Minibinder mutations against a Hymenobacter OmpH family protein

The target is an OmpH family outer membrane protein from Hymenobacter, possibly a single domain of it.

Target sequence: MPFPVALLTTQAECDAALAALQRELREFTLNDEVLDLRADKSAERAQDRAKALQQAKDEVARLTPQVAAMTAGTREHRFLDRLLTQATRRVQDLSLPPAPGTKTPVDAFLQAVDGRQVAVQVPELEQAIQEVTNHRPTLAA

Starting minibinder: SETFVDRVGRAIEAAMDRVADRLVALFGRHPGLSNELKERLARAYARLNRRLDRIHQRMKERAEA

This is the structural model for those sequences.
């Protein structure tokens, strides 16, 4: 369903809307509750654990040389090191057999629902930005 | 005593630490995020970090002129 861009009747109104949408997309990208955009629920089905393990291994392989190349004591080094530690822990966790009381099918389903909600929001903002951008040149300055 | 430029430097450090904390928490809460998205967000952190450092450096140079 397209956005109601006809409500925007001047290029100045389009520019204001674009600025607000782009600001919201940037903040949305940094908000931890809305950044699960690429969680693919089909990837979490029959092969979810194996794919998650490989993804974590790939992340470790990418971060290890980046951390090693960074000057120790800088805030960027600390940030990347925290990400590397987190990815390393995830490899360790996914390499173990599931412990008794680990994630139930219901918990896995609800986690996938959460990921899908985030994945819907960014495309909606991107579509709105595109529709206003396309609408802008149809208006008088 | 501490100058205004020094206070800005500490504010940048605190703000970037908060951004780092949020990204680390996001990645931990959403382990299913694609590696491409994680890389994009980490690059965004790096760009913001460099921008703030450049602003702070310009303030230092102006204060010394």
């Amino acid at each position: 369903m397209p956005f109601p861009v006809a409500l925007l009747t001047t290029q100045a109104e389009c520019d204001a809307a674009l600025a607000a949408l782009q600001r919201e997309l940037r903040e949305f990208t940094l908000n931890d509750e809305v950044l699960d955009l690429r969680a693919d629920k089909s990837a979490e089905r029959a092969q979810d654990r194996a794919k998650a393990l490989q993804q974590a291994k790939d992340e470790v392989a990418r971060l290890t040389p980046q951390v090693a190349a960074m000057t120790a004591g800088t805030r960027e080094h600390r940030f990347l090191d925290r990400l590397l530690t987190q990815a390393t822990r995830r490899v360790q966790d996914l390499s173990l057999p599931p412990a008794p009381g680990t994630k139930t099918p219901v918990d896995a389903f609800l986690q996938a629902v959460d990921g899908r909600q985030v994945a819907v929001q960014v495309p909606e903002l991107e579509q709105a930005i595109q529709e206003v951008t396309n609408h802008r040149p149809t208006l008088a300055a | 005593s501490e100058t205004f430029v020094d206070r800005v430097g500490r504010a940048i450090e605190a703000a970037m630490d908060r951004v780092a904390d949020r990204l680390v928490a996001l990645f931990g809460r959403h382990p299913g995020l694609s590696n491409e998205l994680k890389e994009r967000l980490a690059r965004a952190y790096a760009r913001l970090n460099r921008r703030l450092d450049r602003i702070h450096q310009r303030m230092k140079e102006r204060a010394e002129a």

All structures here are predicted, and every statement about binding is inferred from them rather than measured.

Trial 1 makes the mutation Ala20Leu in the first helix of the starting design, where the alanine's methyl group rests against the target's Phe79. The variant ranks far lower, and the prediction cannot place it reliably on the target. Leucine is a reasonable partner for an aromatic ring, so the likely problem is a lack of room. The starting design remains the running best.

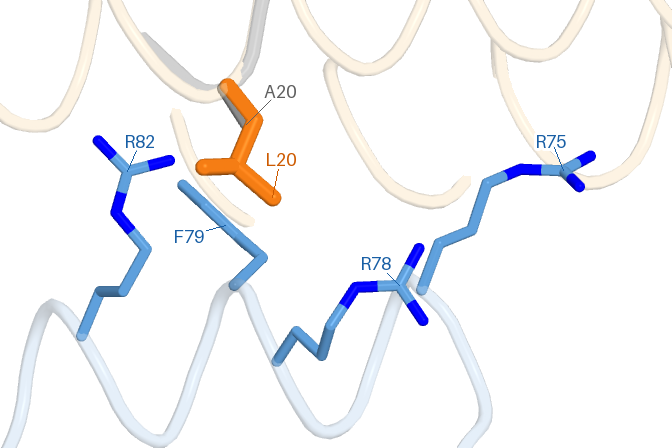
Ala20Leu laid onto the earlier pose, with the old side chain in gray, the new one in orange, and target residues Arg75, Arg78, Phe79 and Arg82 in blue. These views use one predicted model apiece and draw its polar contacts as dashes; the text follows the consensus of the predictions, so the two can differ.

Trial 2 is Pro31Trp, in the loop between the binder's helices. The proline lies against the target's Arg90. The ranking is about the same, and the mutation is not kept. Tryptophan still meets Arg90 and also reaches the target's Ala52, with the binder sitting somewhat differently. The extra contact brings no evident gain, perhaps because it comes at the cost of proline's hold on the loop's shape.

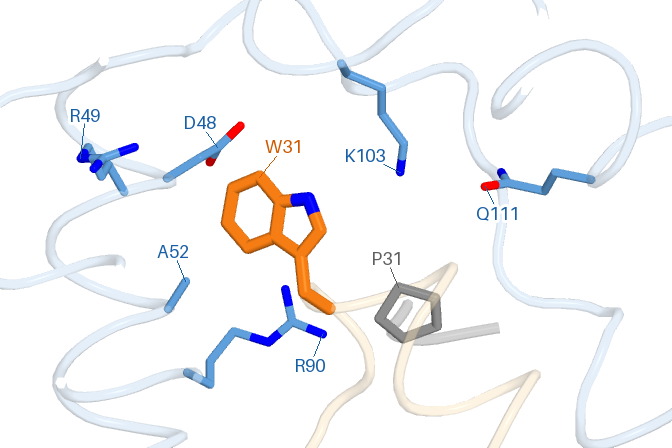
Pro31Trp with target residues Asp48, Arg49, Ala52, Arg90, Lys103 and Gln111.

In trial 3, Leu33Phe replaces a loop residue that only grazes the target's Gln55. Predicted binding is essentially unchanged, so leucine stays. The binder moves, and the new ring settles against the target's Leu35. This nonpolar pairing is chemically sensible, but it apparently offers no advantage over the original arrangement.

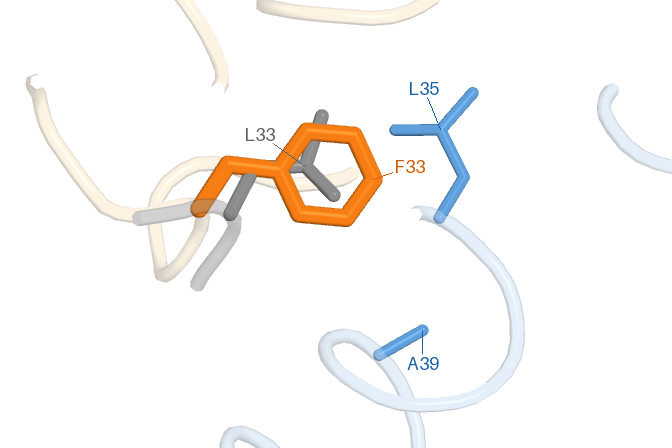
Leu33Phe, with the old binder laid onto the new pose, beside target residues Leu35 and Ala39.

Trial 4 tests Ala20Val, again at the alanine facing the target's Phe79. This is predicted to impair binding severely and is dropped. No dependable complex emerges. Valine is smaller than leucine, but it branches right beside the backbone and is less comfortable in a helix than alanine. Even a modest increase in bulk seems too much here.

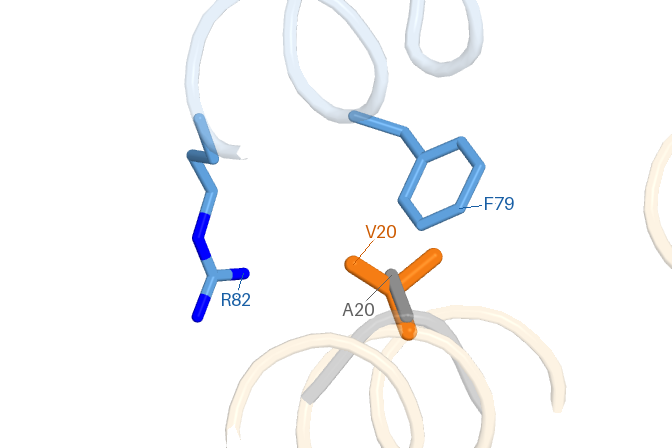
Ala20Val laid onto the earlier pose, with target residues Phe79 and Arg82.

Trial 5, His30Tyr, changes a loop histidine that has no consistent contact with the target. The variant ranks level with the running best and is set aside. Tyrosine finds no lasting partner either, although the binder repositions and its Asn35 comes to rest against the target's Gln55. Swapping one ring for another probably matters little when neither engages the target.

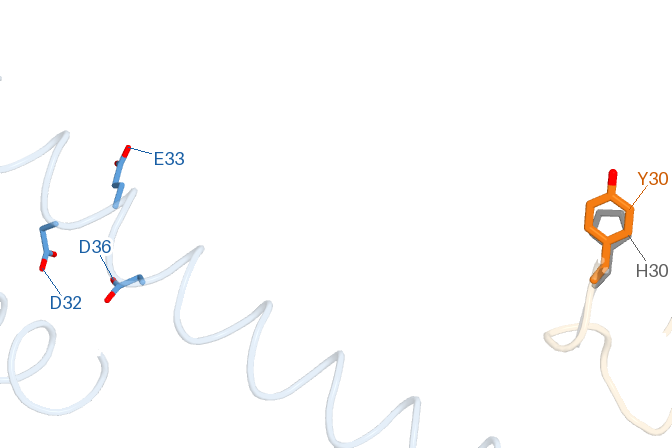
His30Tyr with target residues Asp32, Glu33 and Asp36.

Trial 6 introduces Asn49Arg in the binder's second helix, where the asparagine forms a hydrogen bond with the target's Arg75. It ranks far below the running best, with no trustworthy placement on the target, and is discarded. The mutation plausibly replaces a hydrogen bond acceptor with a long, positive side chain that repels Arg75. It could also disturb the salt bridges that the binder's Glu13 and Asp53 make to that same arginine.

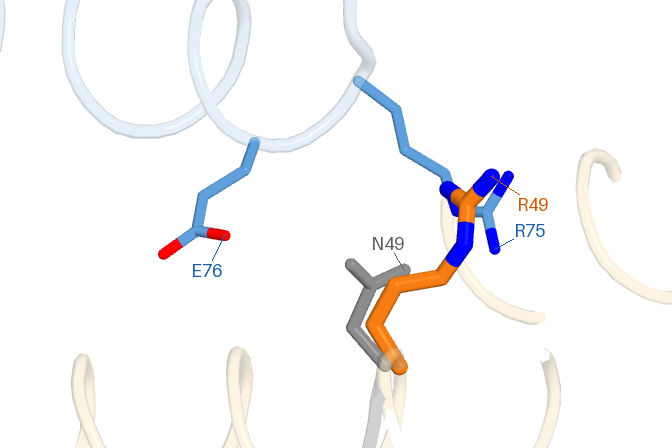
Asn49Arg laid onto the earlier pose, with target residues Arg75 and Glu76.

Trial 7 is Ala42Phe, also in the second helix. The alanine makes only glancing contact with the target's Phe79 and Leu83. The mutation is predicted to impair binding and is not retained. The ring lies against the target's Glu76, Phe79 and Leu80, and in the altered pose the binder's Glu39 gains a hydrogen bond to the target's Gln66. Added contact is evidently not enough; a large, rigid ring may fit only by displacing the helix.

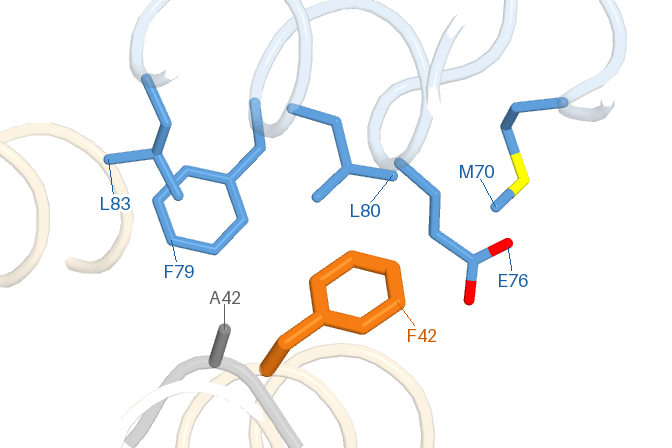
Ala42Phe with target residues Met70, Glu76, Phe79, Leu80 and Leu83.

Trial 8 makes Ala20Pro, replacing the methyl group that meets the target's Phe79. Once again the ranking falls steeply, no credible complex is predicted, and alanine stays. Proline lacks the backbone hydrogen that a helix needs and probably distorts this stretch. Together with leucine and valine, it suggests that position 20 needs a very small residue that also supports a helix.

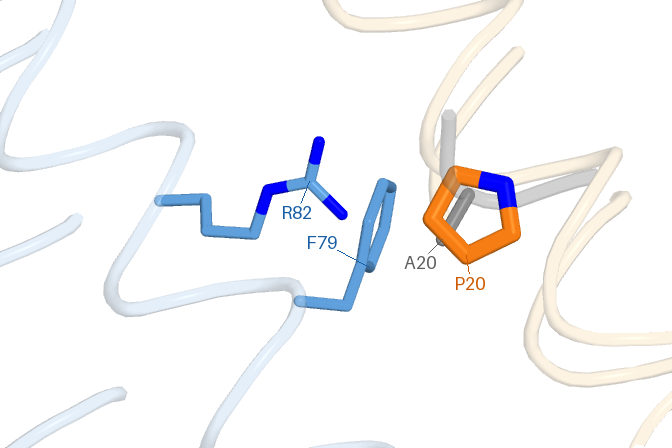
Ala20Pro laid onto the earlier pose, with target residues Phe79 and Arg82.

Trial 9, Leu33Tyr, returns to the loop leucine that brushes the target's Gln55. The ranking hardly moves, and the starting design is still the running best. Although the binder shifts, tyrosine has just as faint a contact with Gln55. Since neither aromatic replacement makes a difference, this side chain probably contributes little to the interface.

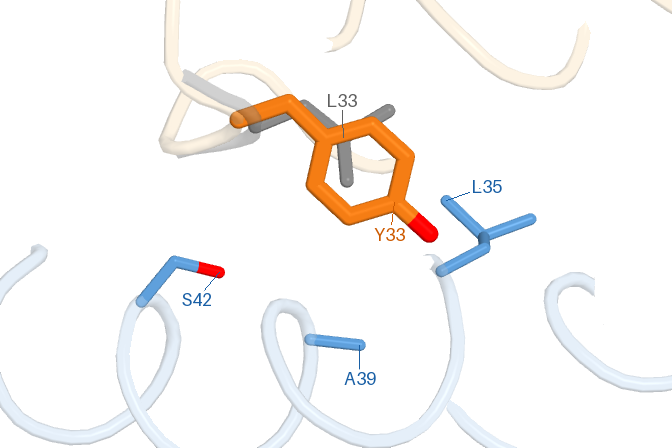
Leu33Tyr, with the old binder laid onto the new pose, beside target residues Leu35, Ala39 and Ser42.

In trial 10, Ala42Ile replaces the alanine that just reaches the target's Phe79 and Leu83. The variant ranks higher and becomes the running best. With some adjustment of the pose, isoleucine nestles against the target's Phe79, Leu80 and Leu83. It appears to fill a nonpolar space that alanine leaves mostly empty, with a shape that suits the site better than phenylalanine's broad ring.

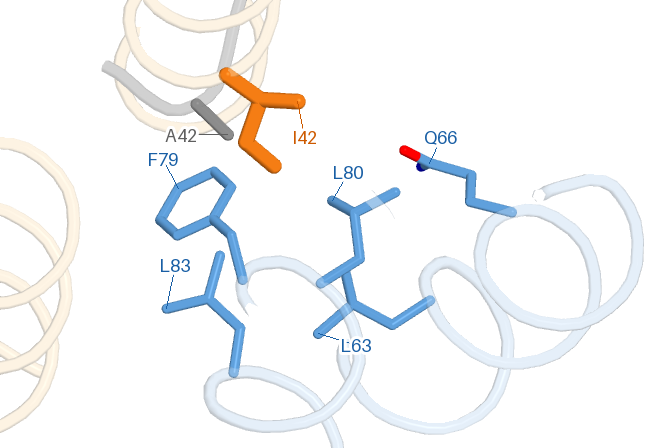
Ala42Ile with target residues Leu63, Gln66, Phe79, Leu80 and Leu83.

Trial 11 adds Tyr45Lys to the design carrying Ile42. This second-helix tyrosine lies against the target's Glu76 and Phe79 and forms a hydrogen bond with the backbone of its Arg75. Binding is predicted to be greatly impaired, and the mutation is dropped. The binder's position becomes too uncertain to assign contacts. Lysine could in principle pair with Glu76, but it lacks the ring's flat surface and brings positive charge near Arg75, either of which could account for the loss.

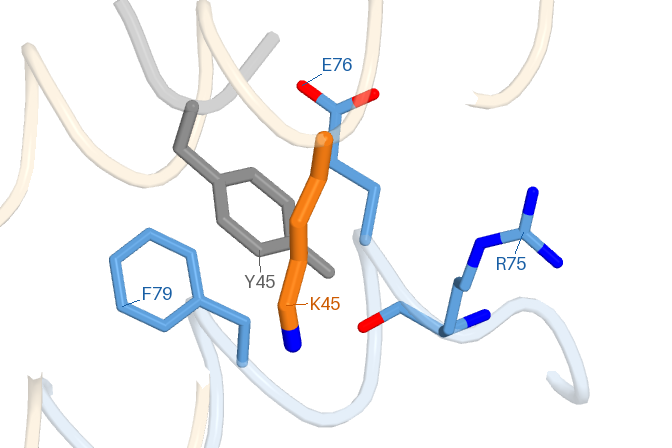
Tyr45Lys laid onto the earlier pose, with target residues Arg75, Glu76 and Phe79.

Trial 12 is Val24Arg, in the first helix. In the running best, the valine sits among the target's Phe79, Arg82 and Leu83, with a backbone hydrogen bond to Gln86. The variant ranks much lower and is rejected. Arginine keeps the contacts with Arg82, Leu83 and Gln86 but loses Phe79, and the binder's Tyr45 loses its hydrogen bond to the Arg75 backbone. In the changed pose, the binder's Phe4 meets the target's Leu7, its Leu26 meets Val118, and its Arg29 forms a salt bridge with Asp114. These additions apparently cannot offset the lost nonpolar fit and a positive charge placed beside Arg82.

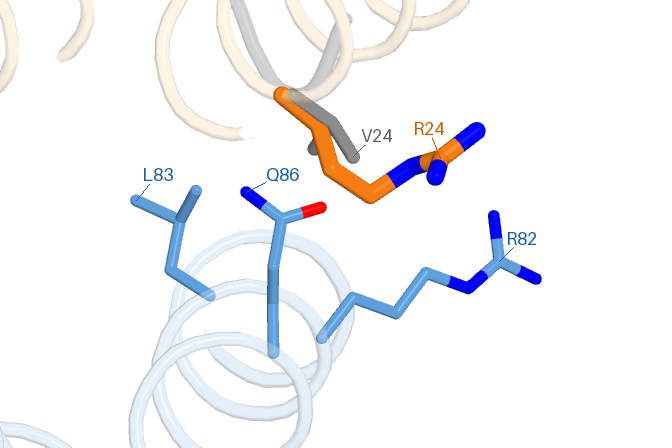
Val24Arg, with the old binder laid onto the new pose, beside target residues Arg82, Leu83 and Gln86.

Trial 13 tests Ile42Arg, replacing the isoleucine seated against the target's Phe79, Leu80 and Leu83. It ranks lower, so Ile42 is retained. Arginine lies along the target's Gln66 and Leu80 and forms a hydrogen bond with Gln66, but no longer engages Phe79 or Leu83. As the binder moves, its Asn49 gains a hydrogen bond to the target's Glu76, while Asn35 leaves the target's Arg62 and Tyr45 loses its bond to the Arg75 backbone. The new polar contacts seem a poor exchange for a compact hydrophobic fit.

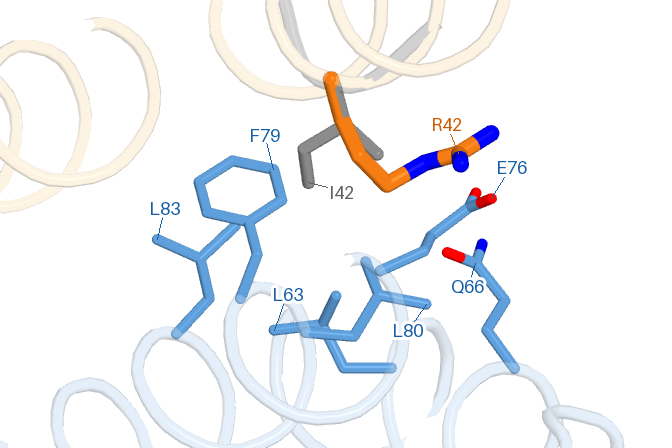
Ile42Arg, with the old binder laid onto the new pose, beside target residues Leu63, Gln66, Glu76, Phe79, Leu80 and Leu83.

Trial 14, Val24Gln, revisits the valine that touches the target's Phe79, Arg82 and Leu83 and has a backbone hydrogen bond to Gln86. The mutation is predicted to impair binding, though less than arginine does, and valine stays. The pose changes, and glutamine adds a hydrogen bond to Arg82 while keeping the other contacts except Phe79. Both replacements give up that ring, which suggests that nonpolar contact with it matters. Glutamine's lack of charge may explain the smaller penalty.

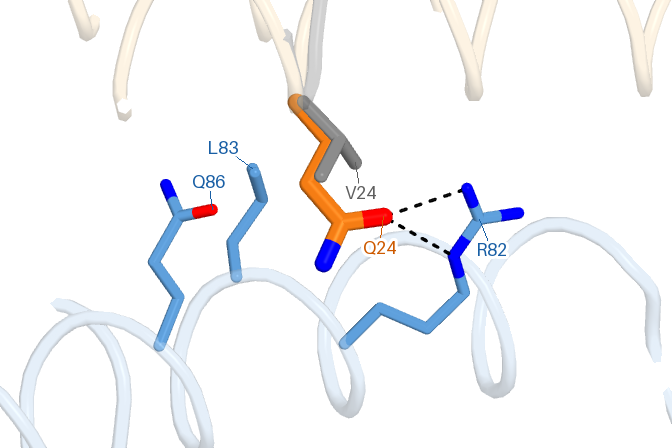
Val24Gln, with the old binder laid onto the new pose, beside target residues Arg82, Leu83 and Gln86.

Trial 15 makes Asn35Trp near the start of the second helix, where the asparagine in the running best leans on the target's Arg62. This is predicted to improve binding, and the design with both Trp35 and Ile42 becomes the running best. The binder resettles, with tryptophan spread across the target's Glu59, Arg62 and Leu63. Its broad ring probably helps by covering the leucine and the nonpolar stems of the charged side chains, whose tips can remain in water.

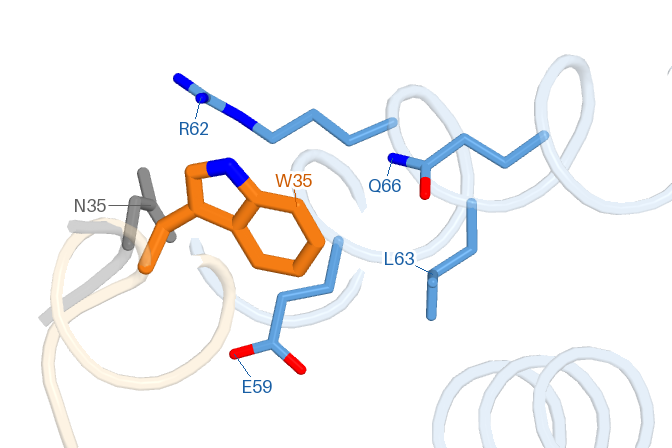
Asn35Trp with target residues Glu59, Arg62, Leu63 and Gln66.

Trial 16 is Tyr45Glu. The tyrosine still rests against the target's Glu76 and Phe79 and bonds to the Arg75 backbone. The variant ranks below the running best and is not carried forward. Glutamate retains only the Phe79 contact, and the binder's Glu13 loses its salt bridge to the target's Arg78. Repulsion from Glu76 may contribute, but since replacements of either charge rank lower, the simpler explanation is the loss of tyrosine's ring and hydrogen bond.

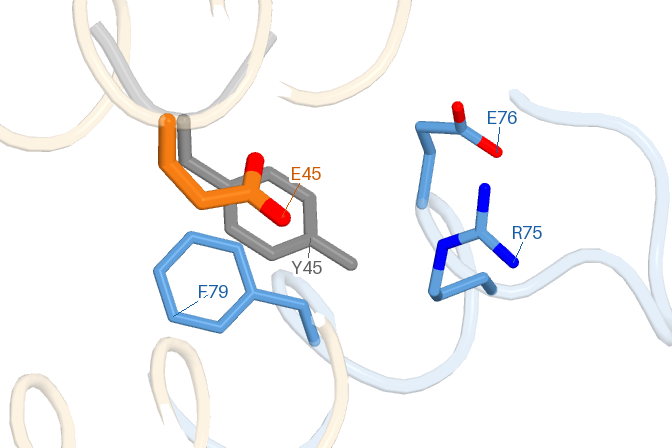
Tyr45Glu with target residues Arg75, Glu76 and Phe79.

Trial 17, Gly32Asp, adds a charged side chain to a loop position that only skims the target's Gln55. Predicted binding stays about level, and glycine is kept. Aspartate is just as loosely associated with Gln55, so the new charge seems to find no useful partner.

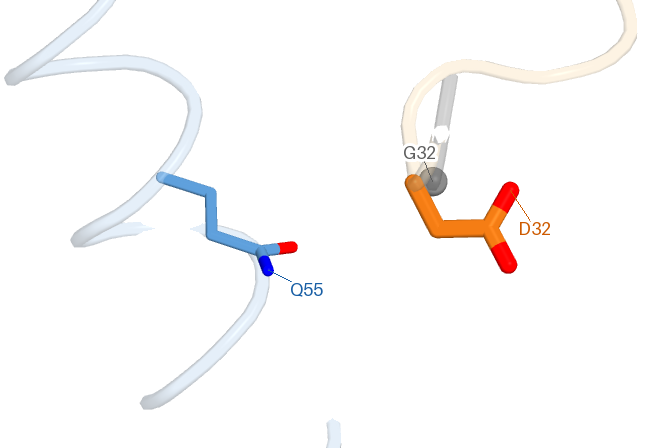
Gly32Asp with target residue Gln55.

The best design overall carries Ala42Ile and Asn35Trp. It ranks far higher than the starting design, and its interface is predicted with confidence.

Final minibinder: SETFVDRVGRAIEAAMDRVADRLVALFGRHPGLSWELKERLIRAYARLNRRLDRIHQRMKERAEA

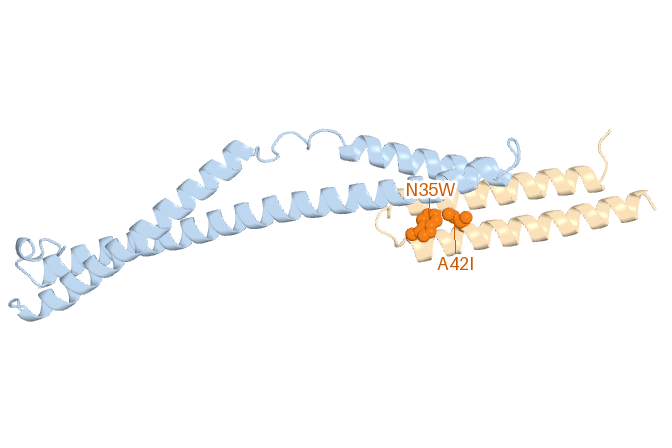
The whole final complex, with the target in pale blue, the binder in pale orange, and the side chains that differ from the start as orange spheres.

The predictions favor a binder that fits closely around the target's Phe79 and Leu83. On the first helix, that means a tiny, helix-friendly residue such as alanine at position 20 and a compact nonpolar one such as valine at 24, alongside the untested Leu23 and Phe27. On the second helix, they favor a medium-sized hydrophobic residue such as isoleucine at 42, and tyrosine at 45 for both its ring and its hydrogen bond. A broad aromatic side chain at 35 extends the interface over the target's Glu59, Arg62 and Leu63.

Around this core, the modelled binder complements the target's charges. Its Glu13 pairs with Arg75 and Arg78, Asp21 with Arg82, Asp53 with Arg75, and Lys38 with Glu59, though none of these pairs is tested by mutation. Position 49 appears best left as a small, neutral hydrogen bond partner for Arg75. Loop positions 30 to 33 tolerate the substitutions tried but gain nothing from them.

The predictions argue against extra bulk or proline at 20, a large ring at 42, polar or charged replacements at 24, 42 and 45, and positive charge beside the target's Arg75 or Arg82. They also argue against giving up contact with Phe79 in exchange for a new hydrogen bond or salt bridge.